Globin-1 and a nanobody: substitutions at a modelled interface

The target is Globin-1 from Cacopsylla melanoneura, numbered sequentially: MDITTSYEKQVQDISDDRLEAVVQSIDVVKRDIDGFGAEIFTTLFKEHPEYLSLFTRLRDIPRDQLEDNIHFKRHAKSVVTAVAHTVTNLRNSSLVLPELERLGVEHLRRKVQPEQFTAVNGVILKVISGKVSDPEILATWKEILNIISNFIASSPGWFNKLEPIYPLLQGGPINWKLYIVAVGRKNCLSG
The starting binder is a nanobody, also numbered sequentially along its chain: QVQLVESGGGLVQAGGSLRLSCAASGRISSDGTMGWFRQAPGKEREFVAAIELSDGSTYYADSVKGRFTISRDNAKNTVYLQMNSLKPEDTAVYYCAAINFAPPLPDDPDFYTYWGQGTQVTVSS

Folding the sequences together gives this model.
């Protein structure tokens, strides 16, 4: 089953009532996008301090100055607005799947692994649980976050852009620069 | 489905001004971002400016700061780039770009989902 069909099947298995309840709960998140985003990232770096090294513009910032840093604020806002937009439009796969694929490509270029993406789910859910108490809404959030992160981690852009690099990183005998040029995957933007 | 159409390009003498417009057909989220990139012949596409639609926050490349201004018409899905004190090195095809949320790096073209076909700006000496 291709990843688009798998996404659509999983989303279809979420009832309309459950999805609507999650979408309405997004208002809590959007009341304080900056605060919610800061809580996500401070929690992430507390639970996974080694992940800070993935953020080249943050890794040398003192912990007590981190939340005031402009790059921290931008990334925090980005996560919250992306999650809110994607969840609100979850059933519109033609809208959200190209956006999710681009997010996957950018995180791959920054050496983010799929398991690091899914670790963020647990943190997001923890922060949401401090603001939303209904266990059925929280269970639905968990399902939705898993669908989103599994799509990103499984996207064809990830596999096509990773395969030329993986043998090189593992010491295989290679002319992978020729392979990458021949595949023509240098620019995913049409323009 | 969002389509972006740029307009306002043309030929202008050094020191002159142009105003580019980018009209979006379809809805860009109020949490989205619109920006301008440019590409000169033989060079890579480079960031020019971006504006976040939620709060009007703006970002500029150092090479255009103080000369270019990005703005938005809140009543329309339209973004403008006012280009003053134009130099021959500003000659490029200018592309409008958009995304339905805040990108982590507003100056990185790989995060933008929607792109226009471009408008030529030529600055003669």
């Amino acid at each position: 089953m291709d990843i688009t069909t798998s996404y659509e099947k999983q989303v279809q298995d979420i009832s309309d009532d459950r999805l609507e309840a999650v979408v309405q709960s997004i208002d809590v998140v959007k009341r304080d996008i900056d605060g919610f985003g800061a809580e996500i990232f401070t929690t992430l770096f507390k639970e996974h301090p080694e992940y800070l090294s993935l953020f080249t513009r943050l890794r040398d910032i003192p912990r007590d100055q981190l939340e005031d840093n402009i790059h921290f604020k931008r990334h925090a806002k980005s996560v919250v607005t992306a999650v809110a937009h994607t969840v609100t439009n979850l059933r519109n796969s033609s809208l959200v799947l190209p956006e999710l694929e681009r997010l996957g490509v950018e995180h791959l270029r920054r050496k983010v692994q799929p398991e690091q993406f899914t670790a963020v789910n647990g943190v997001i859910l923890k922060v949401i649980s401090g603001k939303v108490s209904d266990p059925e809404i929280l269970a639905t959030w968990k399902e939705i976050l898993n669908i989103i992160s599994n799509f990103i981690a499984s996207s064809p852009g990830w596999f096509n852009k990773l395969e030329p690099i993986y043998p090189l990183l593992q010491g295989g005998p290679i002319n992978w620069k020729l392979y990458i040029v021949a595949v023509g995957r240098k620019n995913c933007l049409s323009g | 489905q969002v389509q972006l159409v740029e307009s306002g390009g043309g030929l202008v003498q050094a020191g002159g001004s142009l105003r580019l417009s980018c009209a979006a057909s379809g809805r860009i989220s109020s949490d989205g971002t619109m920006g301008w990139f440019r590409q000169a012949p033989g060079k890579e596409r480079e960031f020019v400016a971006a504006i976040e639609l939620s709060d009007g926050s703006t970002y500029y490349a150092d090479s255009v700061k103080g000369r270019f201004t990005i703005s938005r018409d809140n009543a329309k899905n339209t973004v403008y780039l006012q280009m003053n004190s134009l130099k021959p090195e500003d000659t490029a095809v200018y592309y409008c770009a958009a995304i339905n949320f805040a990108p982590p790096l507003p100056d990185d073209p790989d995060f933008y989902t929607y792109w226009g076909q471009g408008t030529q700006v030529t600055v003669s000496s």

The structures and the outcomes below are all computed with a structural model; they are likely, but no experiment has verified them.

1. The first variant carries two substitutions in the starting design, which serves as the first incumbent. E52T is in CDR2, where E52 forms a salt bridge with the target's K77. Y112F is in CDR3, where the backbone of Y112 hydrogen-bonds to the target's R102. With E52T and Y112F together, the binder likely ranks far below the incumbent, which therefore stays. The model finds no placement for this variant that it trusts, so there are no new contacts to read. Threonine has no charge to offer K77, which may contribute, but the pair does not show which substitution does the damage.

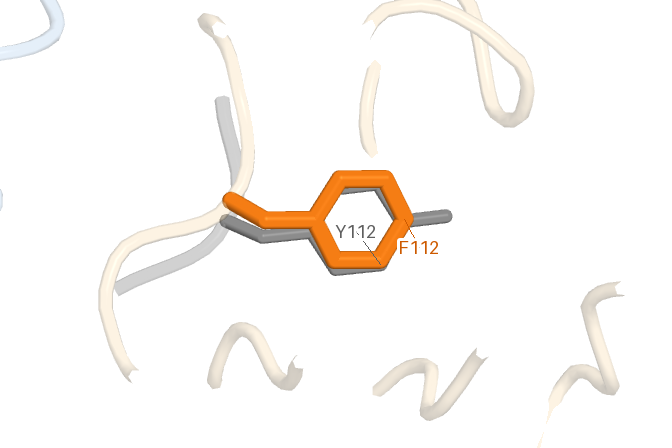
Close-up of Y112F, with the old side chain in gray and the new one in orange; target residues would be blue, but none is close enough to be drawn. The close-ups each come from a single predicted structure, whose polar contacts are dashed; only those that persist from model to model count as bonds in the text.

2. The next variant takes Y112 alone and makes it leucine, Y112L. In the incumbent, this CDR3 residue reaches the target's R102 through its backbone. Under the Y112L variant, interaction with the target is predicted to be about unaffected, and the incumbent is kept. L112 still makes the backbone hydrogen bond to R102, while the binder's D108 no longer sits close to the like charge of the target's E106. A likely reason for the small effect is that the bond to R102 does not depend on the side chain that was exchanged.

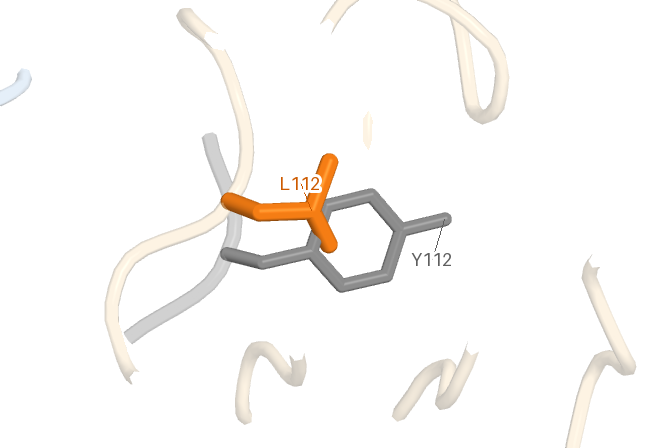
Close-up of Y112L; no target residue is close enough to be drawn.

3. F101S replaces a large aromatic residue in CDR3 with a small polar one. In the incumbent, F101 lies against T81, A82 and L103 of the target. The predicted binding outcome for F101S, with the incumbent as the point of comparison, is a heavy loss, so the substitution is dropped. The model no longer settles on a reliable pose. Serine is probably too small and too polar to replace the nonpolar contact that phenylalanine makes with A82 and L103.

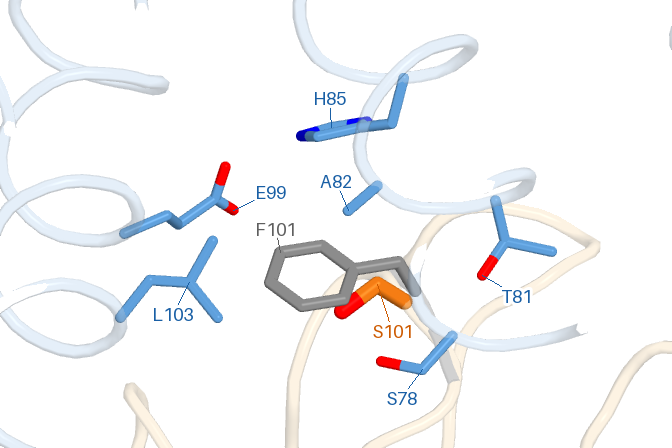
Close-up of F101S, with the variant laid onto the earlier design's pose, near S78, T81, A82, H85, E99 and L103 of the target.

4. F111W exchanges one aromatic residue for a larger one, late in CDR3. F111 packs against a single target residue, E106. Once F111W is in the sequence, affinity is predicted to be higher, and this variant becomes the incumbent. W111 now covers L103, E106, H107 and R110 of the target. The larger aromatic surface plausibly accounts for the wider contact, and so for the gain.

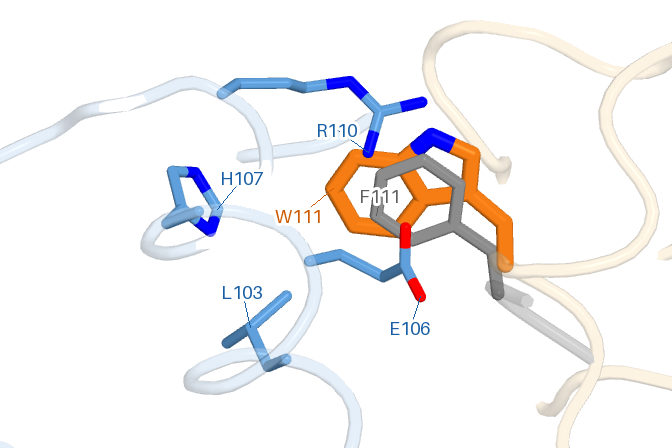
Close-up of F111W beside L103, E106, H107 and R110 of the target.

5. This variant combines S29L in CDR1 with D110L in CDR3. S29 makes only a glancing contact with the target's H85. D110 does more: its backbone hydrogen-bonds to R102, and its side chain forms a salt bridge with R109 while lying near the like charge of E106. With the incumbent as the baseline, S29L and D110L together are predicted to lower affinity, and neither is carried forward. L29 has no steady contact. L110 keeps the backbone bond and rests against R109, but leucine cannot pair with that residue's charge. Elsewhere, W111 loses H107 and R110, and Y114 loses its hydrogen bond to E99. The loss cannot be assigned to either substitution.

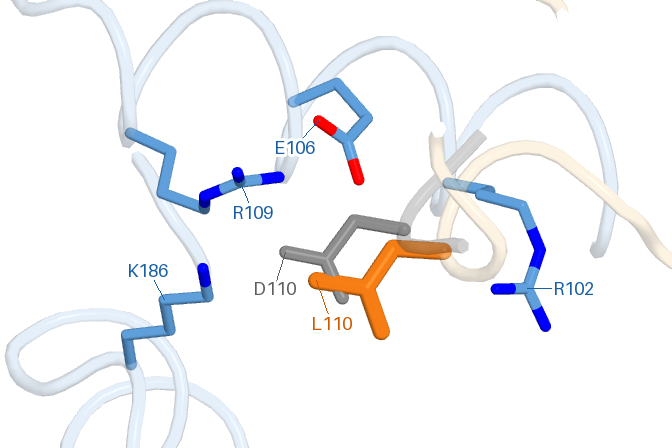
Close-up of D110L near R102, E106, R109 and K186 of the target.

6. N100R and Y114R put two arginines into CDR3 at once. N100 packs on the target's H85 and hydrogen-bonds to E99; Y114 also hydrogen-bonds to E99. With N100R and Y114R, the binder likely ranks far below the incumbent, which stays in place. No dependable pose emerges. Opposite charges might have been expected to draw arginine towards E99, yet the prediction gives no sign of a benefit. Perhaps two long, charged side chains are too bulky here, though this variant cannot separate their effects.

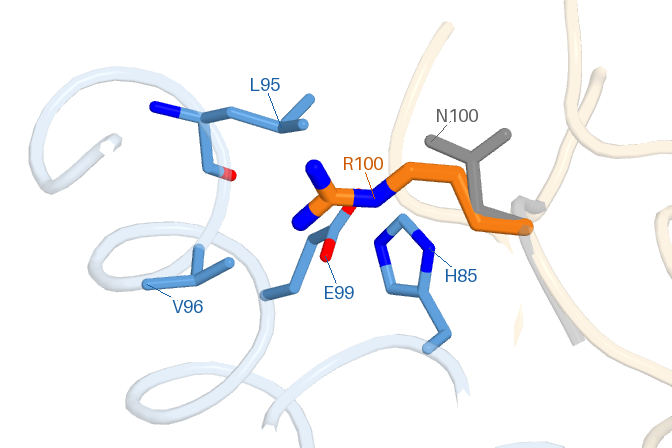
Close-up of N100R, with the variant laid onto the earlier design's pose, near H85, L95, V96 and E99 of the target.

7. D108E keeps the negative charge at this CDR3 position and lengthens the side chain. In the incumbent, D108 forms a salt bridge with the target's R110. Under the D108E variant, interaction with the target is expected to be much the same, and the incumbent does not change. E108 only grazes R110, and the binder's P106 gives up its packing on R74. Keeping the charge close to a basic part of the target may be why these looser contacts cost so little.

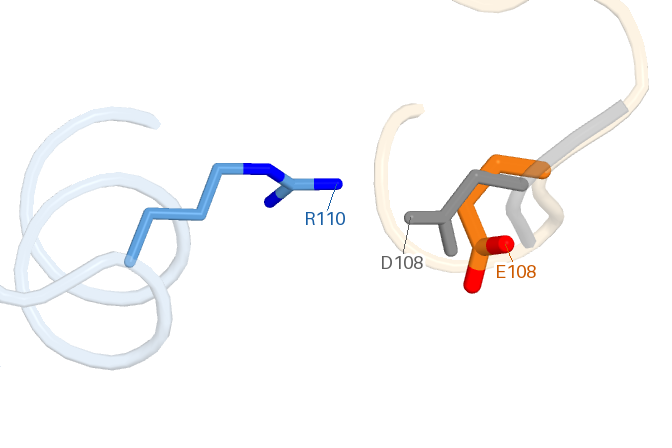
Close-up of D108E near R110 of the target.

8. Y114R now appears by itself. In the incumbent, Y114, near the end of CDR3, hydrogen-bonds to the target's E99. The predicted binding outcome for Y114R, with the incumbent as the point of comparison, is a loss, and tyrosine is retained. R114 has only a slight contact with L95, and its neighbour W111 lets go of H107 and R110. Arginine's charge does not make up for the lost tyrosine contact in the model. This loss is milder than that of the N100R and Y114R pair, which suggests that N100R adds harm of its own.

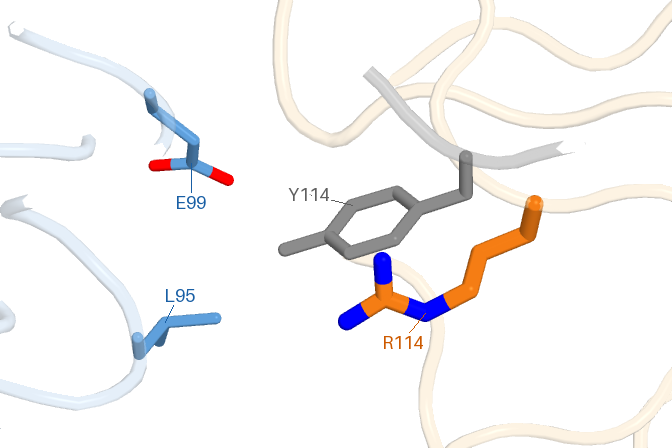
Close-up of Y114R near L95 and E99 of the target.

9. A102I and Y112D are both in CDR3. A102 packs on the target's K77, and its backbone hydrogen-bonds to S78 and T81. Y112 makes its backbone hydrogen bond to R102. Once A102I and Y112D are in the sequence, affinity is predicted to be far lower, so the incumbent remains. The model offers no pose worth trusting. Isoleucine is bulkier than alanine, and aspartate swaps an aromatic side chain for a charged one; either could be at fault.

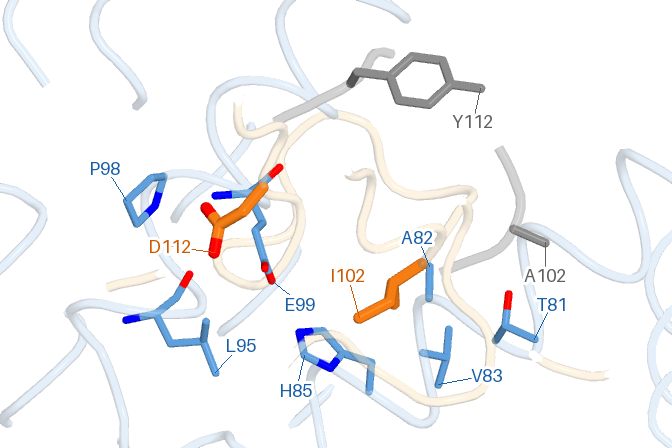
Close-up of A102I and Y112D, with the variant laid onto the earlier design's pose, near T81, A82, V83, H85, L95, P98 and E99 of the target.

10. L105E changes a nonpolar CDR3 residue into an acidic one. L105 packs on the target's R57. With the incumbent as the baseline, L105E is predicted to raise affinity for the target, and it is carried forward in the new incumbent. E105 forms a salt bridge with R110, and the binder's D108 gains one with R109. The likely reason is charge: an acidic side chain suits a surface rich in arginine better than leucine does.

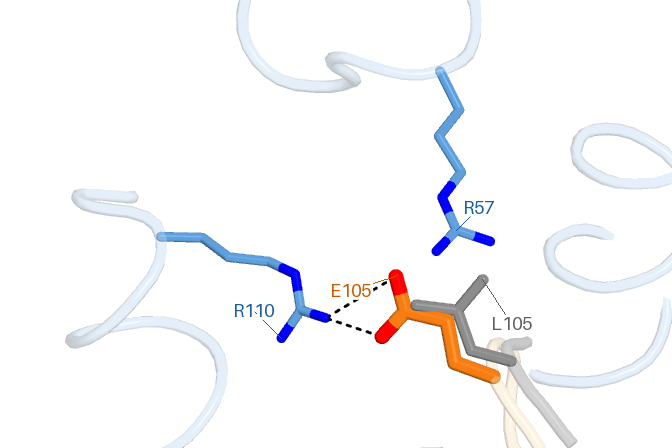
Close-up of L105E near R57 and R110 of the target.

11. P103S alters a CDR3 residue that has only a light contact, with the target's S78. With P103S, the binder likely ranks far below the incumbent, and proline stays. S103 lightly touches H71 instead, and the whole binder is placed differently on the target. So small a contact does not explain so large an effect; the shift in pose shows only that the position matters more than its contacts suggest.

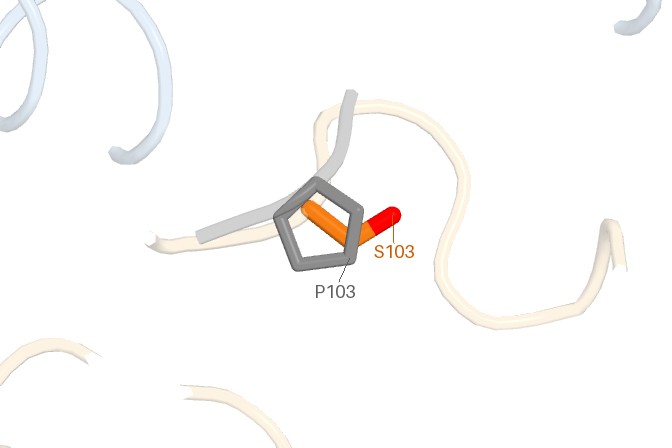
Close-up of P103S, with the old binder laid onto the new pose; no target residue is close enough to be drawn.

12. Y112D is tried without a partner. In the present incumbent, Y112 touches the target's R102 only lightly. Under the Y112D variant, interaction with the target is predicted to be strongly disfavoured, and the incumbent holds. Again the model cannot place the binder with confidence. The light contact with R102 does not explain the result, but nonpolar leucine was tolerated here, so the site may simply not accept a charge. Y112D alone could also account for the failure of its pairing with A102I, which leaves A102I unjudged.

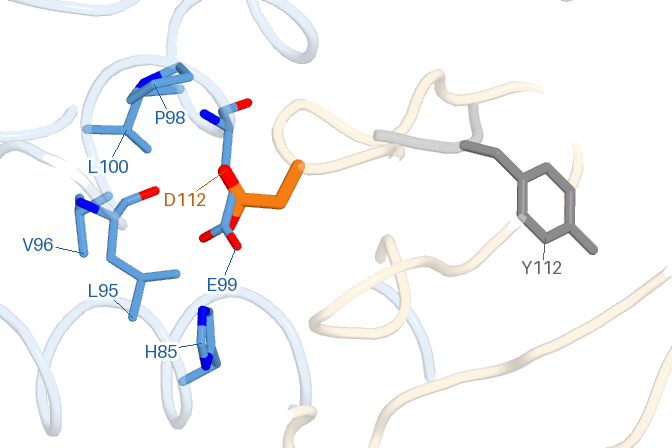
Close-up of Y112D, with the variant laid onto the earlier design's pose, near H85, L95, V96, P98, E99 and L100 of the target.

13. Y59H in CDR2 is joined by Y112L in CDR3. Y59 packs on the target's R74, and Y112 lightly touches R102. The predicted binding outcome for Y59H with Y112L, set against the incumbent, is a gain, and both enter the new incumbent. H59 and L112 make only light contacts, with R74 and R102. Elsewhere, E105 packs on R57 and forms a salt bridge with it, and T113 packs on E99, while D55 loses its salt bridge with K77 and D108 loses the one with R109. The new charge pairing at E105 may help, but neither substitution can claim the credit.

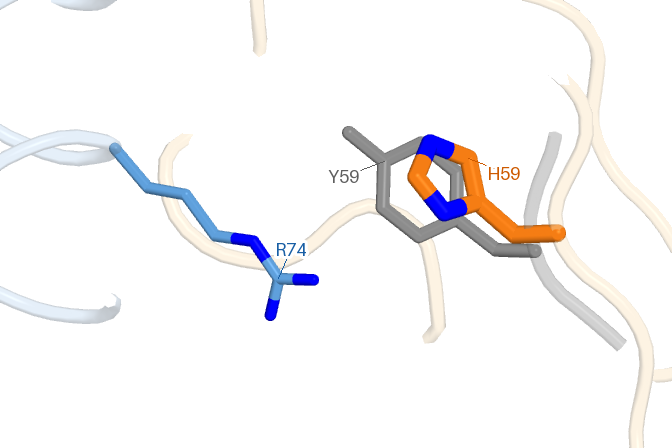
Close-up of Y59H near R74 of the target.

14. D110G and L112Y are neighbours in CDR3, and L112Y restores the original tyrosine. D110 hydrogen-bonds to R102 through its backbone, forms a salt bridge with R109, and packs on E106 despite the like charge. L112 touches R102 lightly. Once D110G and L112Y are in the sequence, affinity is predicted to be higher, and the pair is carried forward. G110 grazes R102 and E106, and Y112 grazes R102. D108 now pairs with R109, though it also lies near E106; Q1 packs on S94, and E105 no longer packs on R57. Perhaps D108 makes up for the charge lost at D110, but the two substitutions are not separated.

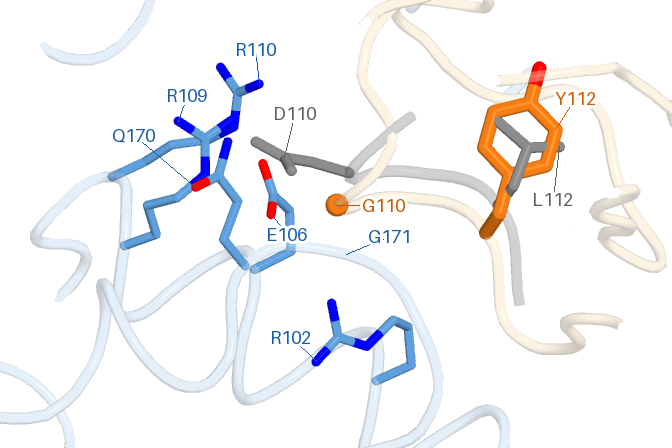
Close-up of D110G and L112Y near R102, E106, R109, R110, Q170 and G171 of the target.

15. P103E and D108N are both in CDR3. P103 barely meets the target's S78. D108 forms salt bridges with R109 and R110 and sits near the like charge of E106. With the incumbent as the baseline, P103E and D108N together are predicted to lower affinity severely, and both are discarded. No convincing pose is found. Asparagine has no charge with which to keep the salt bridges, but P103 has already proved sensitive to change, so the blame cannot be divided.

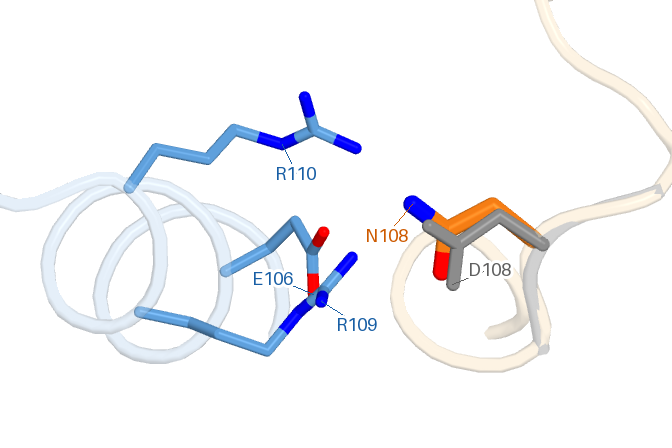
Close-up of D108N, with the variant laid onto the earlier design's pose, near E106, R109 and R110 of the target.

16. Y112D is tested once more, now beside G110. Y112 again makes only a light contact with R102. With Y112D, the binder likely ranks far below the incumbent, which is left unchanged. The pose is once more unreliable. The contacts do not explain why, but the result agrees with the earlier aspartate variants: a negative charge seems unwelcome at this position.

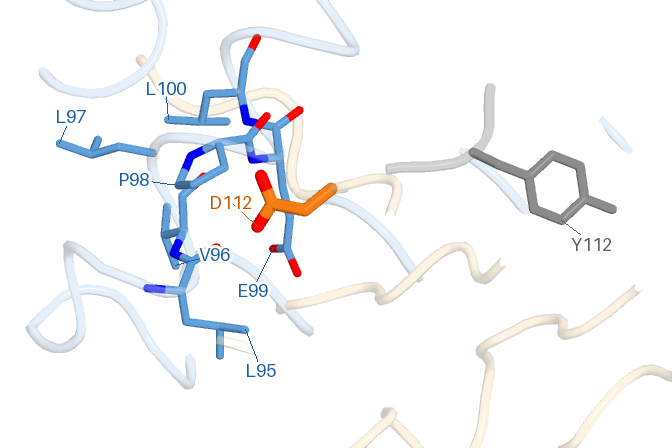
Close-up of Y112D, with the variant laid onto the earlier design's pose, near L95, V96, L97, P98, E99 and L100 of the target.

The overall best is the variant from paragraph 14, which is predicted to rank far better than the starting design. It differs from the start by Y59H, L105E, D110G and F111W: QVQLVESGGGLVQAGGSLRLSCAASGRISSDGTMGWFRQAPGKEREFVAAIELSDGSTHYADSVKGRFTISRDNAKNTVYLQMNSLKPEDTAVYYCAAINFAPPEPDDPGWYTYWGQGTQVTVSS

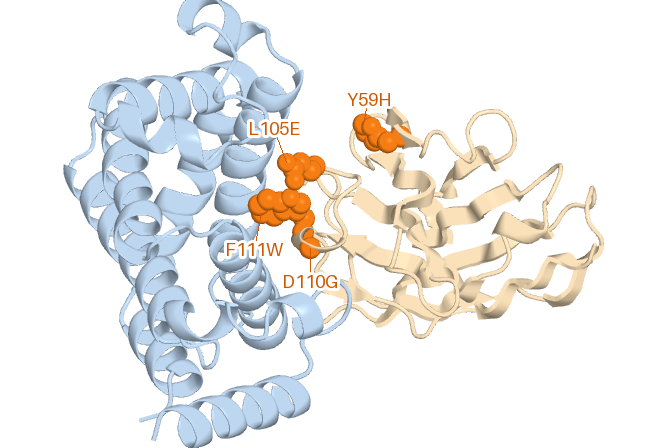
The whole final complex, with the target in pale blue, the binder in pale orange, and the side chains that differ from the start as orange spheres.

What the predictions favor is a CDR3 that combines aromatic and acidic side chains. Position 101 should stay large and nonpolar, to lie against T81, A82 and L103; serine fails there. Position 111 favors tryptophan, which spreads over L103, E106, H107 and R110. Position 114 favors tyrosine, which bonds with E99, and arginine is a poor substitute.

Acidic residues suit the target's basic patches. E105 pairs with R110, and D108 with R109 and R110; glutamate at 108 is tolerated, while asparagine was tried only alongside P103E. In the other loops, D31 pairs with K30 and E52 with K77, though D31 was never varied and E52 only together with Y112.

Other positions call for care. P103 is best left alone, since serine fails there and glutamate failed in company. Position 112 accepts tyrosine or leucine but not aspartate. Glycine at 110 and histidine at 59 appear only in winning pairs, so their own value is unproven. Above all, avoid putting a charge where an aromatic residue already works, and do not judge a position only by how many contacts it makes.